Side-chain swaps in a nanobody against an RNAse domain protein

The surface covered by the nanobody was a largely helical face of the target, an RNAse domain protein, where hydrophobic side chains lay among acidic ones. All structures and effects on binding described here came from computational prediction, not from experiment.

Target sequence: MINIESDFDYLCELIIKDHDFVRDGIDTVKEFISISSHEFSTNLQNALARYCATHRLCIKCGEELESYTYEEDRGEICGMPCSERMTEWYCPNCD

Starting nanobody (VHH): DVQLQASGGGSVQAGGSLRLSCVASQNISDRNLLGWYRQVPGSQRERVALIFLENAIYAGSVEGRFTISRDNAKNSIYLQMNNLKPEDSAVYYCRAYFGEGYWGQGTQVTVSS

A model of the two together, with the target as the first chain:
Amino acid sequence: MINIESDFDYLCELIIKDHDFVRDGIDTVKEFISISSHEFSTNLQNALARYCATHRLCIKCGEELESYTYEEDRGEICGMPCSERMTEWYCPNCD
Amino acid sequence: DVQLQASGGGSVQAGGSLRLSCVASQNISDRNLLGWYRQVPGSQRERVALIFLENAIYAGSVEGRFTISRDNAKNSIYLQMNNLKPEDSAVYYCRAYFGEGYWGQGTQVTVSS
């Protein structure tokens, strides 16, 4: 069978890299998703999600995701605050 | 190194049909991304059609009139062009991906009104 994940990761990467702008490539991948059979569409959608996660891209607009850090309060131990450093990712255009 | 040889262009009146062919020097399969592009002088190349596995996408201007296909046994990629319009006049290029993208030399299509 020809539906291995790596084939769809390959297709997604080639389409996106064939464009000058990542958004245009993402839109082309979405066009394949919209017109294809359910199995093909599902596999390619998952590949697009993996690509965007790996490259820290917004799947909606193609902008590079940005991050910020903050400390989350974990309560107190013997009157001393206990915190943990957290990192959140967001799209500067969509969020 | 991969070579792509495109052929099948020519002159036709509006409403006519042409079939473009492109022969690859390397085996092609369902898992190669294959396509046709076209270019009018002074403009950027535009995507006409792409095929991967059993799925194809088309530029909006050719939807319903053009059909991309492949014949793996003949290492060939085809573009069937029906109901041709003068706006379809261009040099048509095939493209195939074998790790990298490769271009054919192009074949001229001229549609007169």

Numbering ran sequentially along each chain rather than by an antibody scheme. Every swap was made in the nanobody, and each round was compared with the parent sequence, the best design up to that point.

Round 1. Phe52→Tyr + Tyr97→Pro altered CDR2 and CDR3. The starting design had no reliable placement on the target, so neither old residue had assignable contacts. The variant ranked worse and was dropped. It also lacked a dependable pose, leaving the decline unexplained.

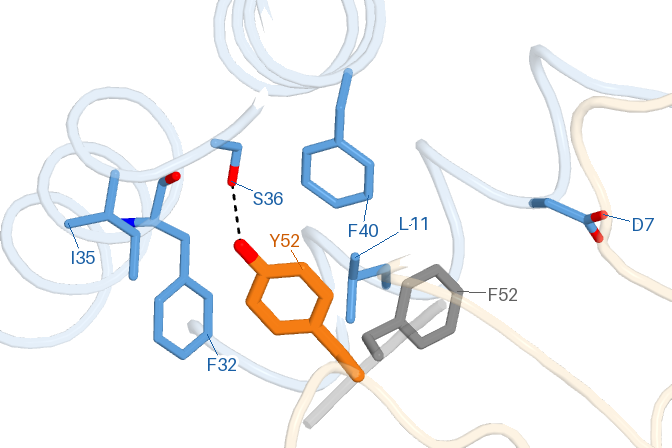
Phe52→Tyr near target Leu11, Phe32 and Phe40, with the old side chain gray, the new one orange and target residues blue. Dashes in these pictures mark polar contacts in a single prediction; the discussion ignores those that don't recur across predictions.

Round 2. Phe52→Ile + Tyr58→His in CDR2 were joined by Arg95→Ile in CDR3, again with no known partners for the old residues. This combination underperformed in silico, and its placement stayed too uncertain to suggest why.

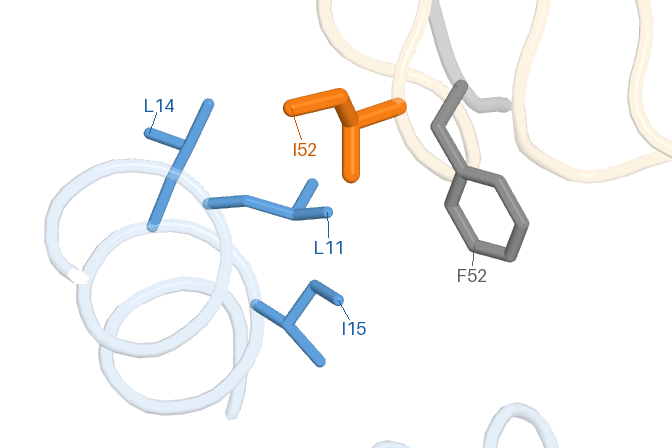
Phe52→Ile near target Leu11, Leu14 and Ile15, with the old binder laid onto the new pose.

Round 3. Leu53→Ala shortened a CDR2 side chain whose contacts were likewise undefined. The design ranked better and became the parent sequence. A credible pose emerged, although Ala53 itself touched nothing consistently. Removing bulk may have let neighboring residues settle against the target.

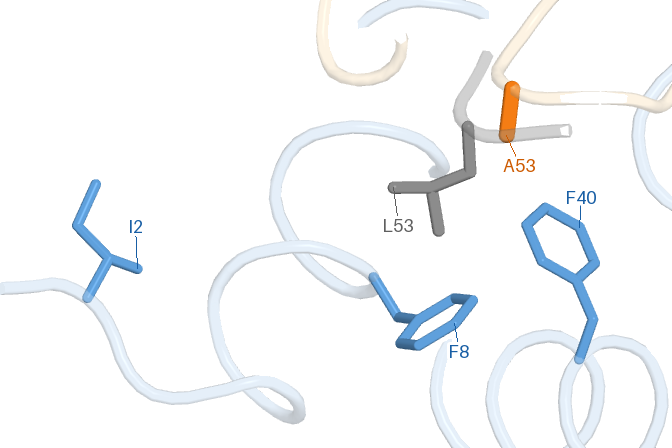
Leu53→Ala near target Ile2, Phe8 and Phe40.

Round 4. Ile57→Val + Tyr97→Lys changed two contact residues. Ile57 in CDR2 had rested on target Glu31 and Phe32, while Tyr97 lay against target Leu14 and hydrogen-bonded to Asp18. The pair ranked far worse, with no trustworthy pose. Valine's shorter reach or lysine's fit beside Leu14 could have been responsible.

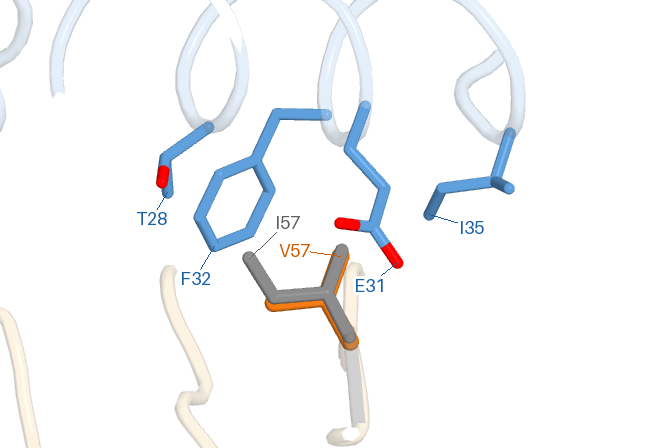
Ile57→Val near target Glu31, Phe32 and Ile35, with the variant laid onto the earlier pose.

Round 5. Arg95→Lys + Glu100→Asp preserved both charges in CDR3. Arg95 had formed a salt bridge with target Asp18, and Glu100 had no lasting partner. The variant outperformed the parent sequence in silico, and both swaps were kept. Lys95 maintained the bridge and Asp100 made no regular contact, so the contacts did not explain the gain.

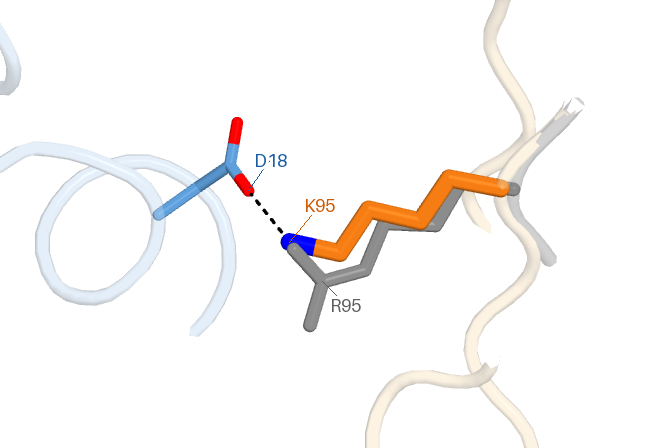
Arg95→Lys beside target Asp18.

Round 6. Leu33→Tyr + Phe52→Lys + Gly99→Tyr spanned all three CDRs. Leu33 had nestled against target Leu11, Leu14 and Ile15, Phe52 against Leu11 and Phe40, and the Gly99 backbone had hydrogen-bonded to target Tyr10. The result ranked far worse and could not be placed reliably. Putting a charge and extra bulk against a hydrophobic patch was a plausible cause.

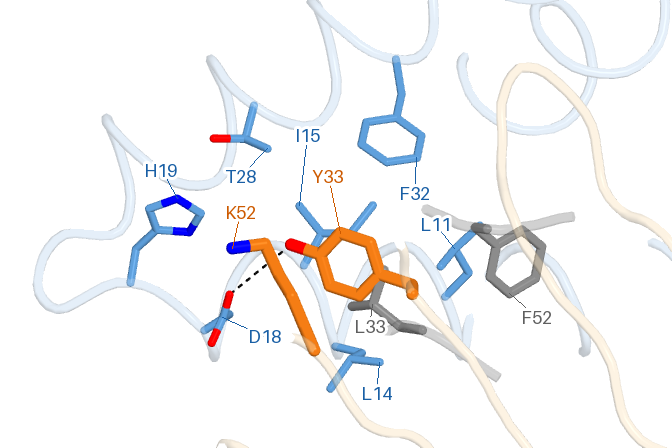
Leu33→Tyr + Phe52→Lys near target Leu11, Leu14, Ile15 and Phe32.

Round 7. Phe52→Leu replaced the ring that lay on target Leu11 and Phe40. On its own, this swap underperformed by a wide margin in silico, and the pose became uncertain. Hydrophobicity alone was apparently insufficient: branched leucine may have lacked the necessary reach or shape.

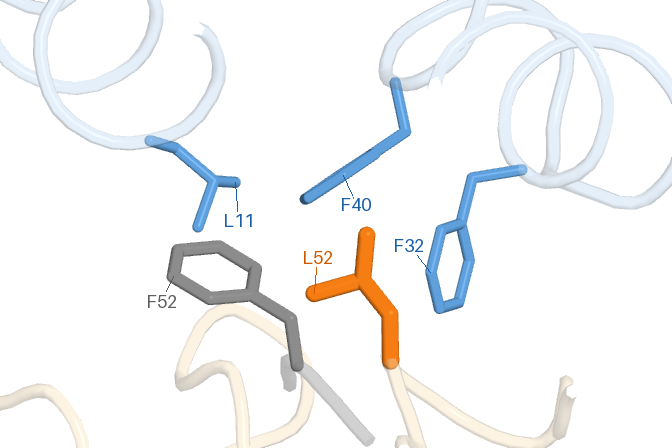
Phe52→Leu near target Leu11, Phe32 and Phe40.

Round 8. Arg31→Ile + Ala56→Tyr involved a CDR1 residue salt-bridged to target Asp7 and a CDR2 residue that grazed target Phe32 and Ile35. The design ranked far worse and had no dependable pose. Isoleucine could not pair with the acid, and tyrosine may have crowded the helix, but the effects were not separated.

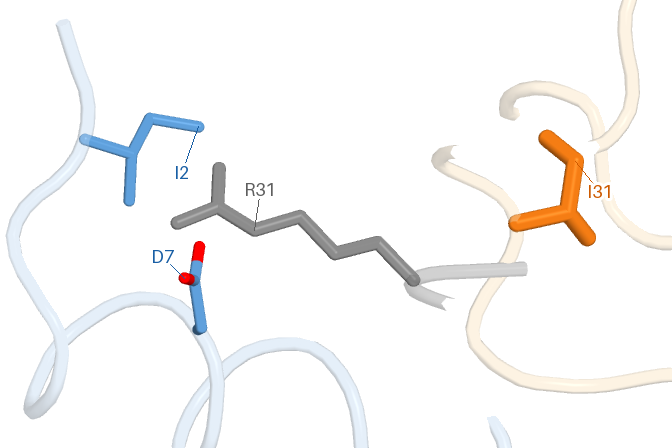
Arg31→Ile near target Ile2 and Asp7, with the variant laid onto the earlier pose.

Round 9. Ile51→Thr + Asn55→Phe + Gly99→Leu came next. In CDR2, Ile51 had brushed target Phe32, while Asn55 lay along target Phe32, Ile35, Ser36 and Phe40 and hydrogen-bonded to Ser36. Gly99 had its backbone bond to target Tyr10. The variant ranked worse. Thr51 and Phe55 kept the same neighbors, and Leu99 skimmed target Tyr10 and Leu14, but both hydrogen bonds disappeared, which probably contributed.

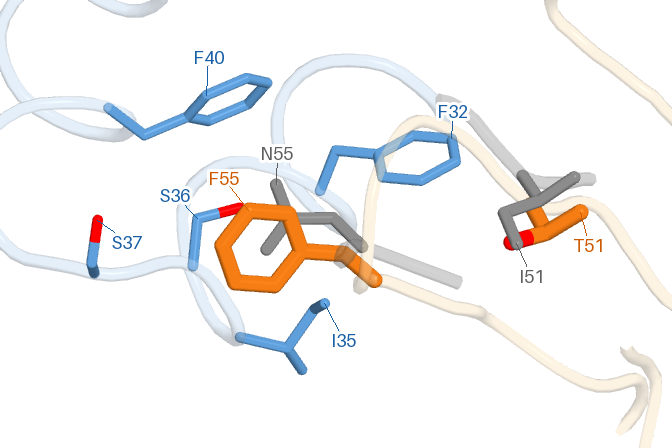
Asn55→Phe + Ile51→Thr near target Phe32, Ile35, Ser36 and Phe40.

Round 10. Phe52→Tyr + Ile57→Val + Tyr97→Glu revisited familiar sites. Phe52 had contacted target Leu11 and Phe40, Ile57 target Glu31, Phe32 and Ile35, and Tyr97 target Leu14 and Asp18. In silico the trio underperformed badly, leaving no credible pose. Repulsion between Glu97 and target Asp18 was one possibility, alongside disturbed CDR2 packing.

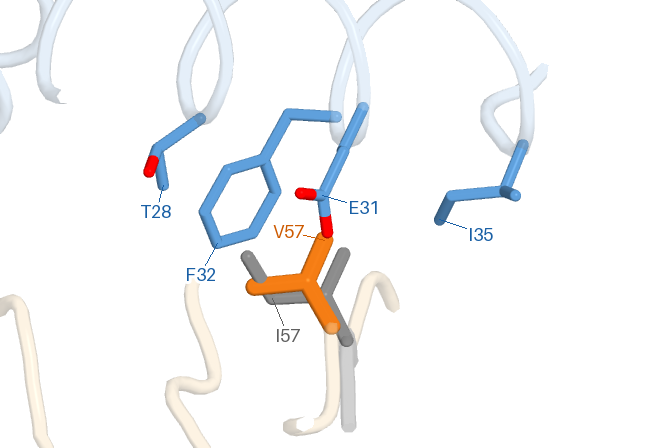
Ile57→Val near target Glu31, Phe32 and Ile35.

Round 11. Leu33→Thr + Phe52→Tyr added hydroxyls at positions that had covered target Leu11, Leu14, Ile15 and Phe40. This pair ranked far worse, and its placement was unreliable. Burying polar groups against those nonpolar side chains was likely costly.

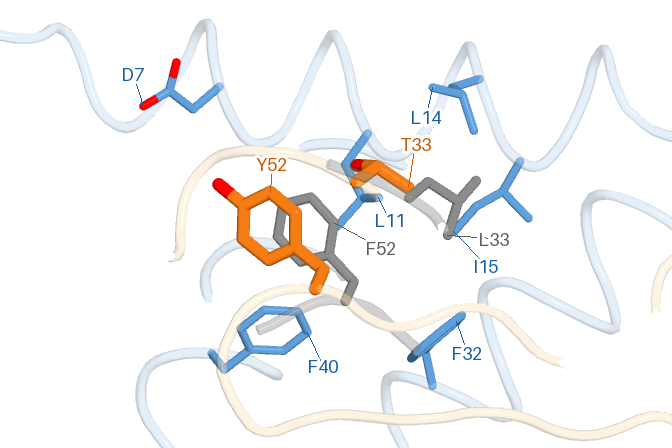
Phe52→Tyr + Leu33→Thr near target Leu11, Leu14, Ile15 and Phe40.

Round 12. Tyr97→Asn exchanged the ring that leaned on target Leu14 and Asp18 and hydrogen-bonded to the latter. The swap ranked better and was carried forward. Asn97 kept the Leu14 contact and the hydrogen bond. Nanobody Leu33 gained target Asp18 and Phe32, and Lys95 bonded to the Asp18 backbone, while nanobody Tyr37 lost its bond to Asp18. A compact, neutral donor seemingly allowed a closer fit.

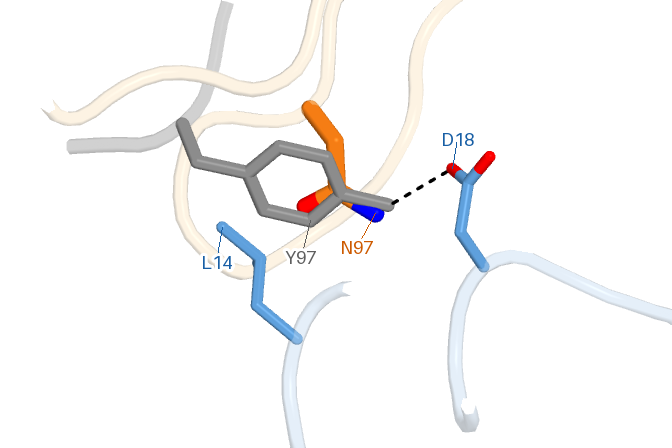
Tyr97→Asn beside target Leu14 and Asp18.

Round 13. Phe98→Asp + Gly99→Asp put acids in CDR3, where both old residues had lightly touched target Tyr10, and Gly99 also Leu14. The variant ranked far worse. Neither aspartate found a steady partner. Nanobody Tyr37 and Arg47 gained hydrogen bonds to target Asp18 and His19, respectively, but Arg47 lost its salt bridge to target Glu31, and Leu33 and Ile57 lost some packing. Negative charge near an acidic surface may have shifted the interface.

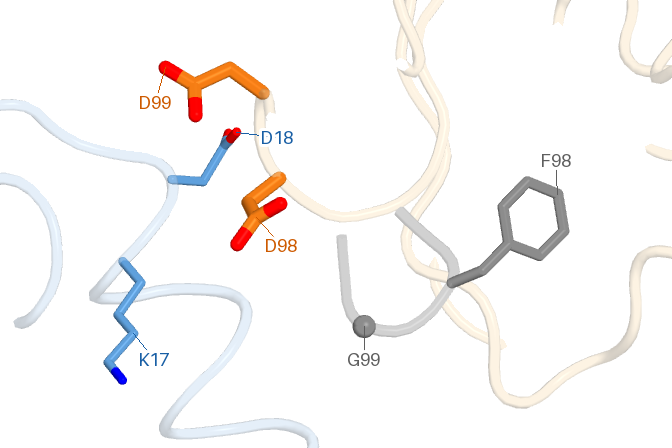
Gly99→Asp + Phe98→Asp near target Lys17 and Asp18, with the old binder laid onto the new pose.

Round 14. Leu50→Trp + Gly99→Tyr enlarged a CDR2 residue seated on target Phe32 and the glycine skirting target Tyr10 and Leu14. The design underperformed heavily in silico, with no convincing pose. Either ring may have been too large for its site.

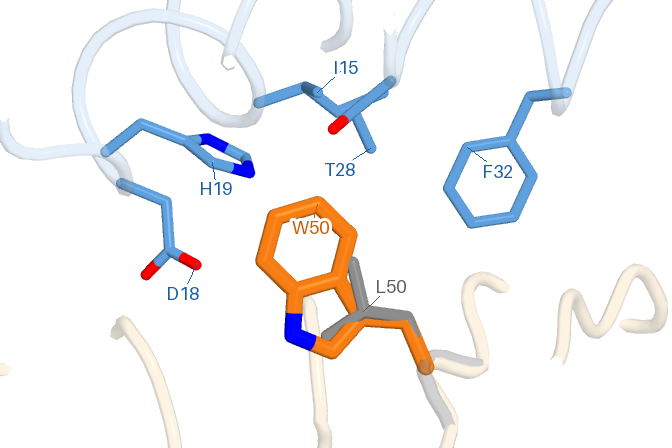
Leu50→Trp near target Ile15, Thr28 and Phe32, with the variant laid onto the earlier pose.

Round 15. Arg31→Lys + Phe52→Met + Tyr58→Asn altered CDR1 and CDR2. Arg31 had paired with target Asp7, Phe52 had contacted target Ile2, Leu11 and Phe32, and Tyr58 had grazed target Glu31. The combination ranked better and became the parent sequence. Lys31 kept the salt bridge and reached target Ile2, Met52 lay against target Leu11, Ile15, Phe32 and Phe40, and Asn58 still grazed Glu31. Nanobody Asp30 and Ala53 gained target Ile2 and Phe40, respectively, while Lys95 lost its bond to the Asp18 backbone. Flexible methionine may have filled the patch well, though no swap was isolated.

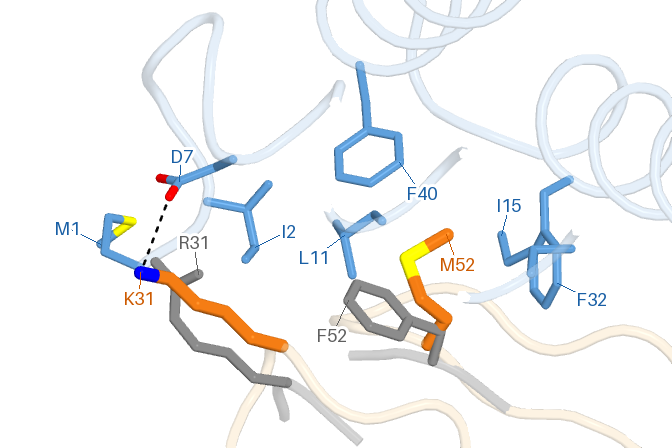
Phe52→Met + Arg31→Lys near target Ile2, Asp7, Leu11, Ile15, Phe32 and Phe40.

Round 16. Met52→Leu + Ala53→Tyr changed the residue spanning target Leu11, Ile15, Phe32 and Phe40 and its neighbor on Phe40. The pair ranked far worse. Leu52 missed Ile15, and Tyr53 lay on target Leu11 and Phe40. In CDR1, Asp30 left target Ile2, Lys31 lost its salt bridge and Leu33 left target Asp18. Bulk at 53 may have pushed that loop away, and leucine at 52 had already fared poorly alone.

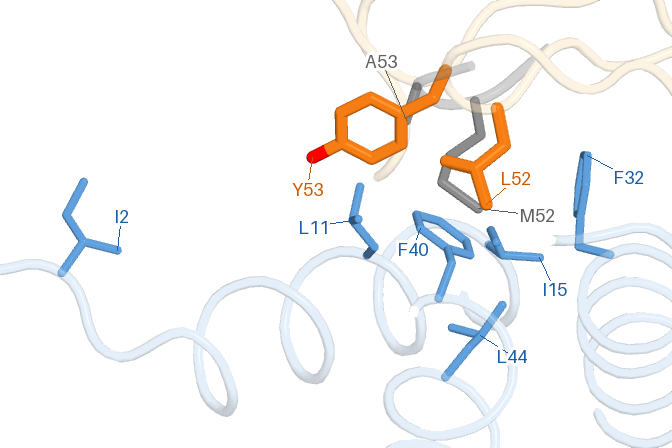
Met52→Leu + Ala53→Tyr near target Leu11, Ile15, Phe32 and Phe40.

Round 17. Asp30→Met + Leu50→Tyr + Ile51→Val replaced a contact with target Ile2 and, respectively, firm and faint contacts with target Phe32. The variant underperformed sharply in silico and could not be positioned reliably. As in round 14, a ring at 50 may have caused crowding, though it was never tested alone.

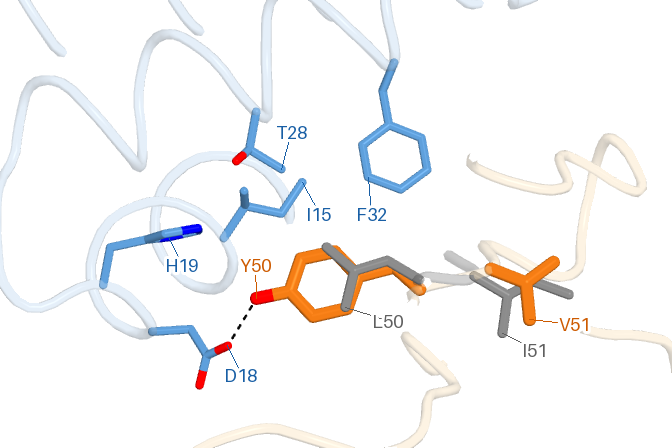
Leu50→Tyr + Ile51→Val near target Ile15, Thr28 and Phe32.

Round 18. Ala56→Val + Ile57→Glu changed adjacent residues, the first brushing target Phe32 and Ile35 and the second resting on both and on Glu31. The design ranked far worse, without a reliable pose. Glu57 would have traded hydrophobic packing for likely repulsion from target Glu31.

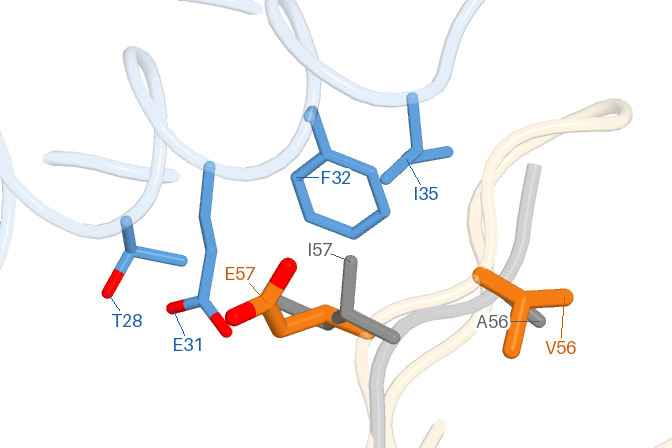
Ile57→Glu + Ala56→Val near target Glu31, Phe32 and Ile35, with the variant laid onto the earlier pose.

The best design came from round 15 and carried Arg31→Lys + Phe52→Met + Leu53→Ala + Tyr58→Asn + Arg95→Lys + Tyr97→Asn + Glu100→Asp. It ranked far better than the start, with a moderately confident predicted interface.

Final nanobody: DVQLQASGGGSVQAGGSLRLSCVASQNISDKNLLGWYRQVPGSQRERVALIMAENAINAGSVEGRFTISRDNAKNSIYLQMNNLKPEDSAVYYCKANFGDGYWGQGTQVTVSS

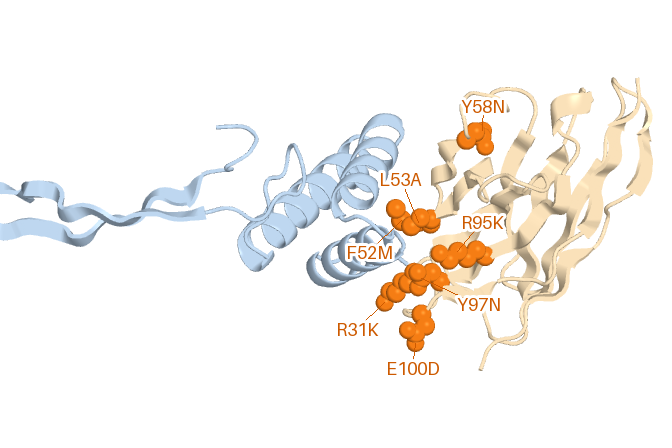
The final complex, with the target pale blue, the nanobody pale orange and side chains that differ from the start as orange spheres.

The predictions favored nonpolar side chains over the target's Leu11, Leu14, Ile15, Phe32, Ile35 and Phe40: nanobody Leu33, Leu50, Met52 and Ile57, with a small alanine at 53. Around that core, they favored positive charges facing the acids, with nanobody Lys31 at target Asp7, framework Arg47 at Glu31 and Lys95 at Asp18. Neutral hydrogen-bonding groups completed the interface, nanobody Asn55 at target Ser36 and Asn97 at Asp18.

Leucine at nanobody position 52 was disfavored even alone. Other cautions rested largely on combined swaps: the predictions argued against polar groups at 33 and 52, large rings at 50, 53 and 56, shortening Ile57, replacing Gly99, and acids at 57 or 97 to 99.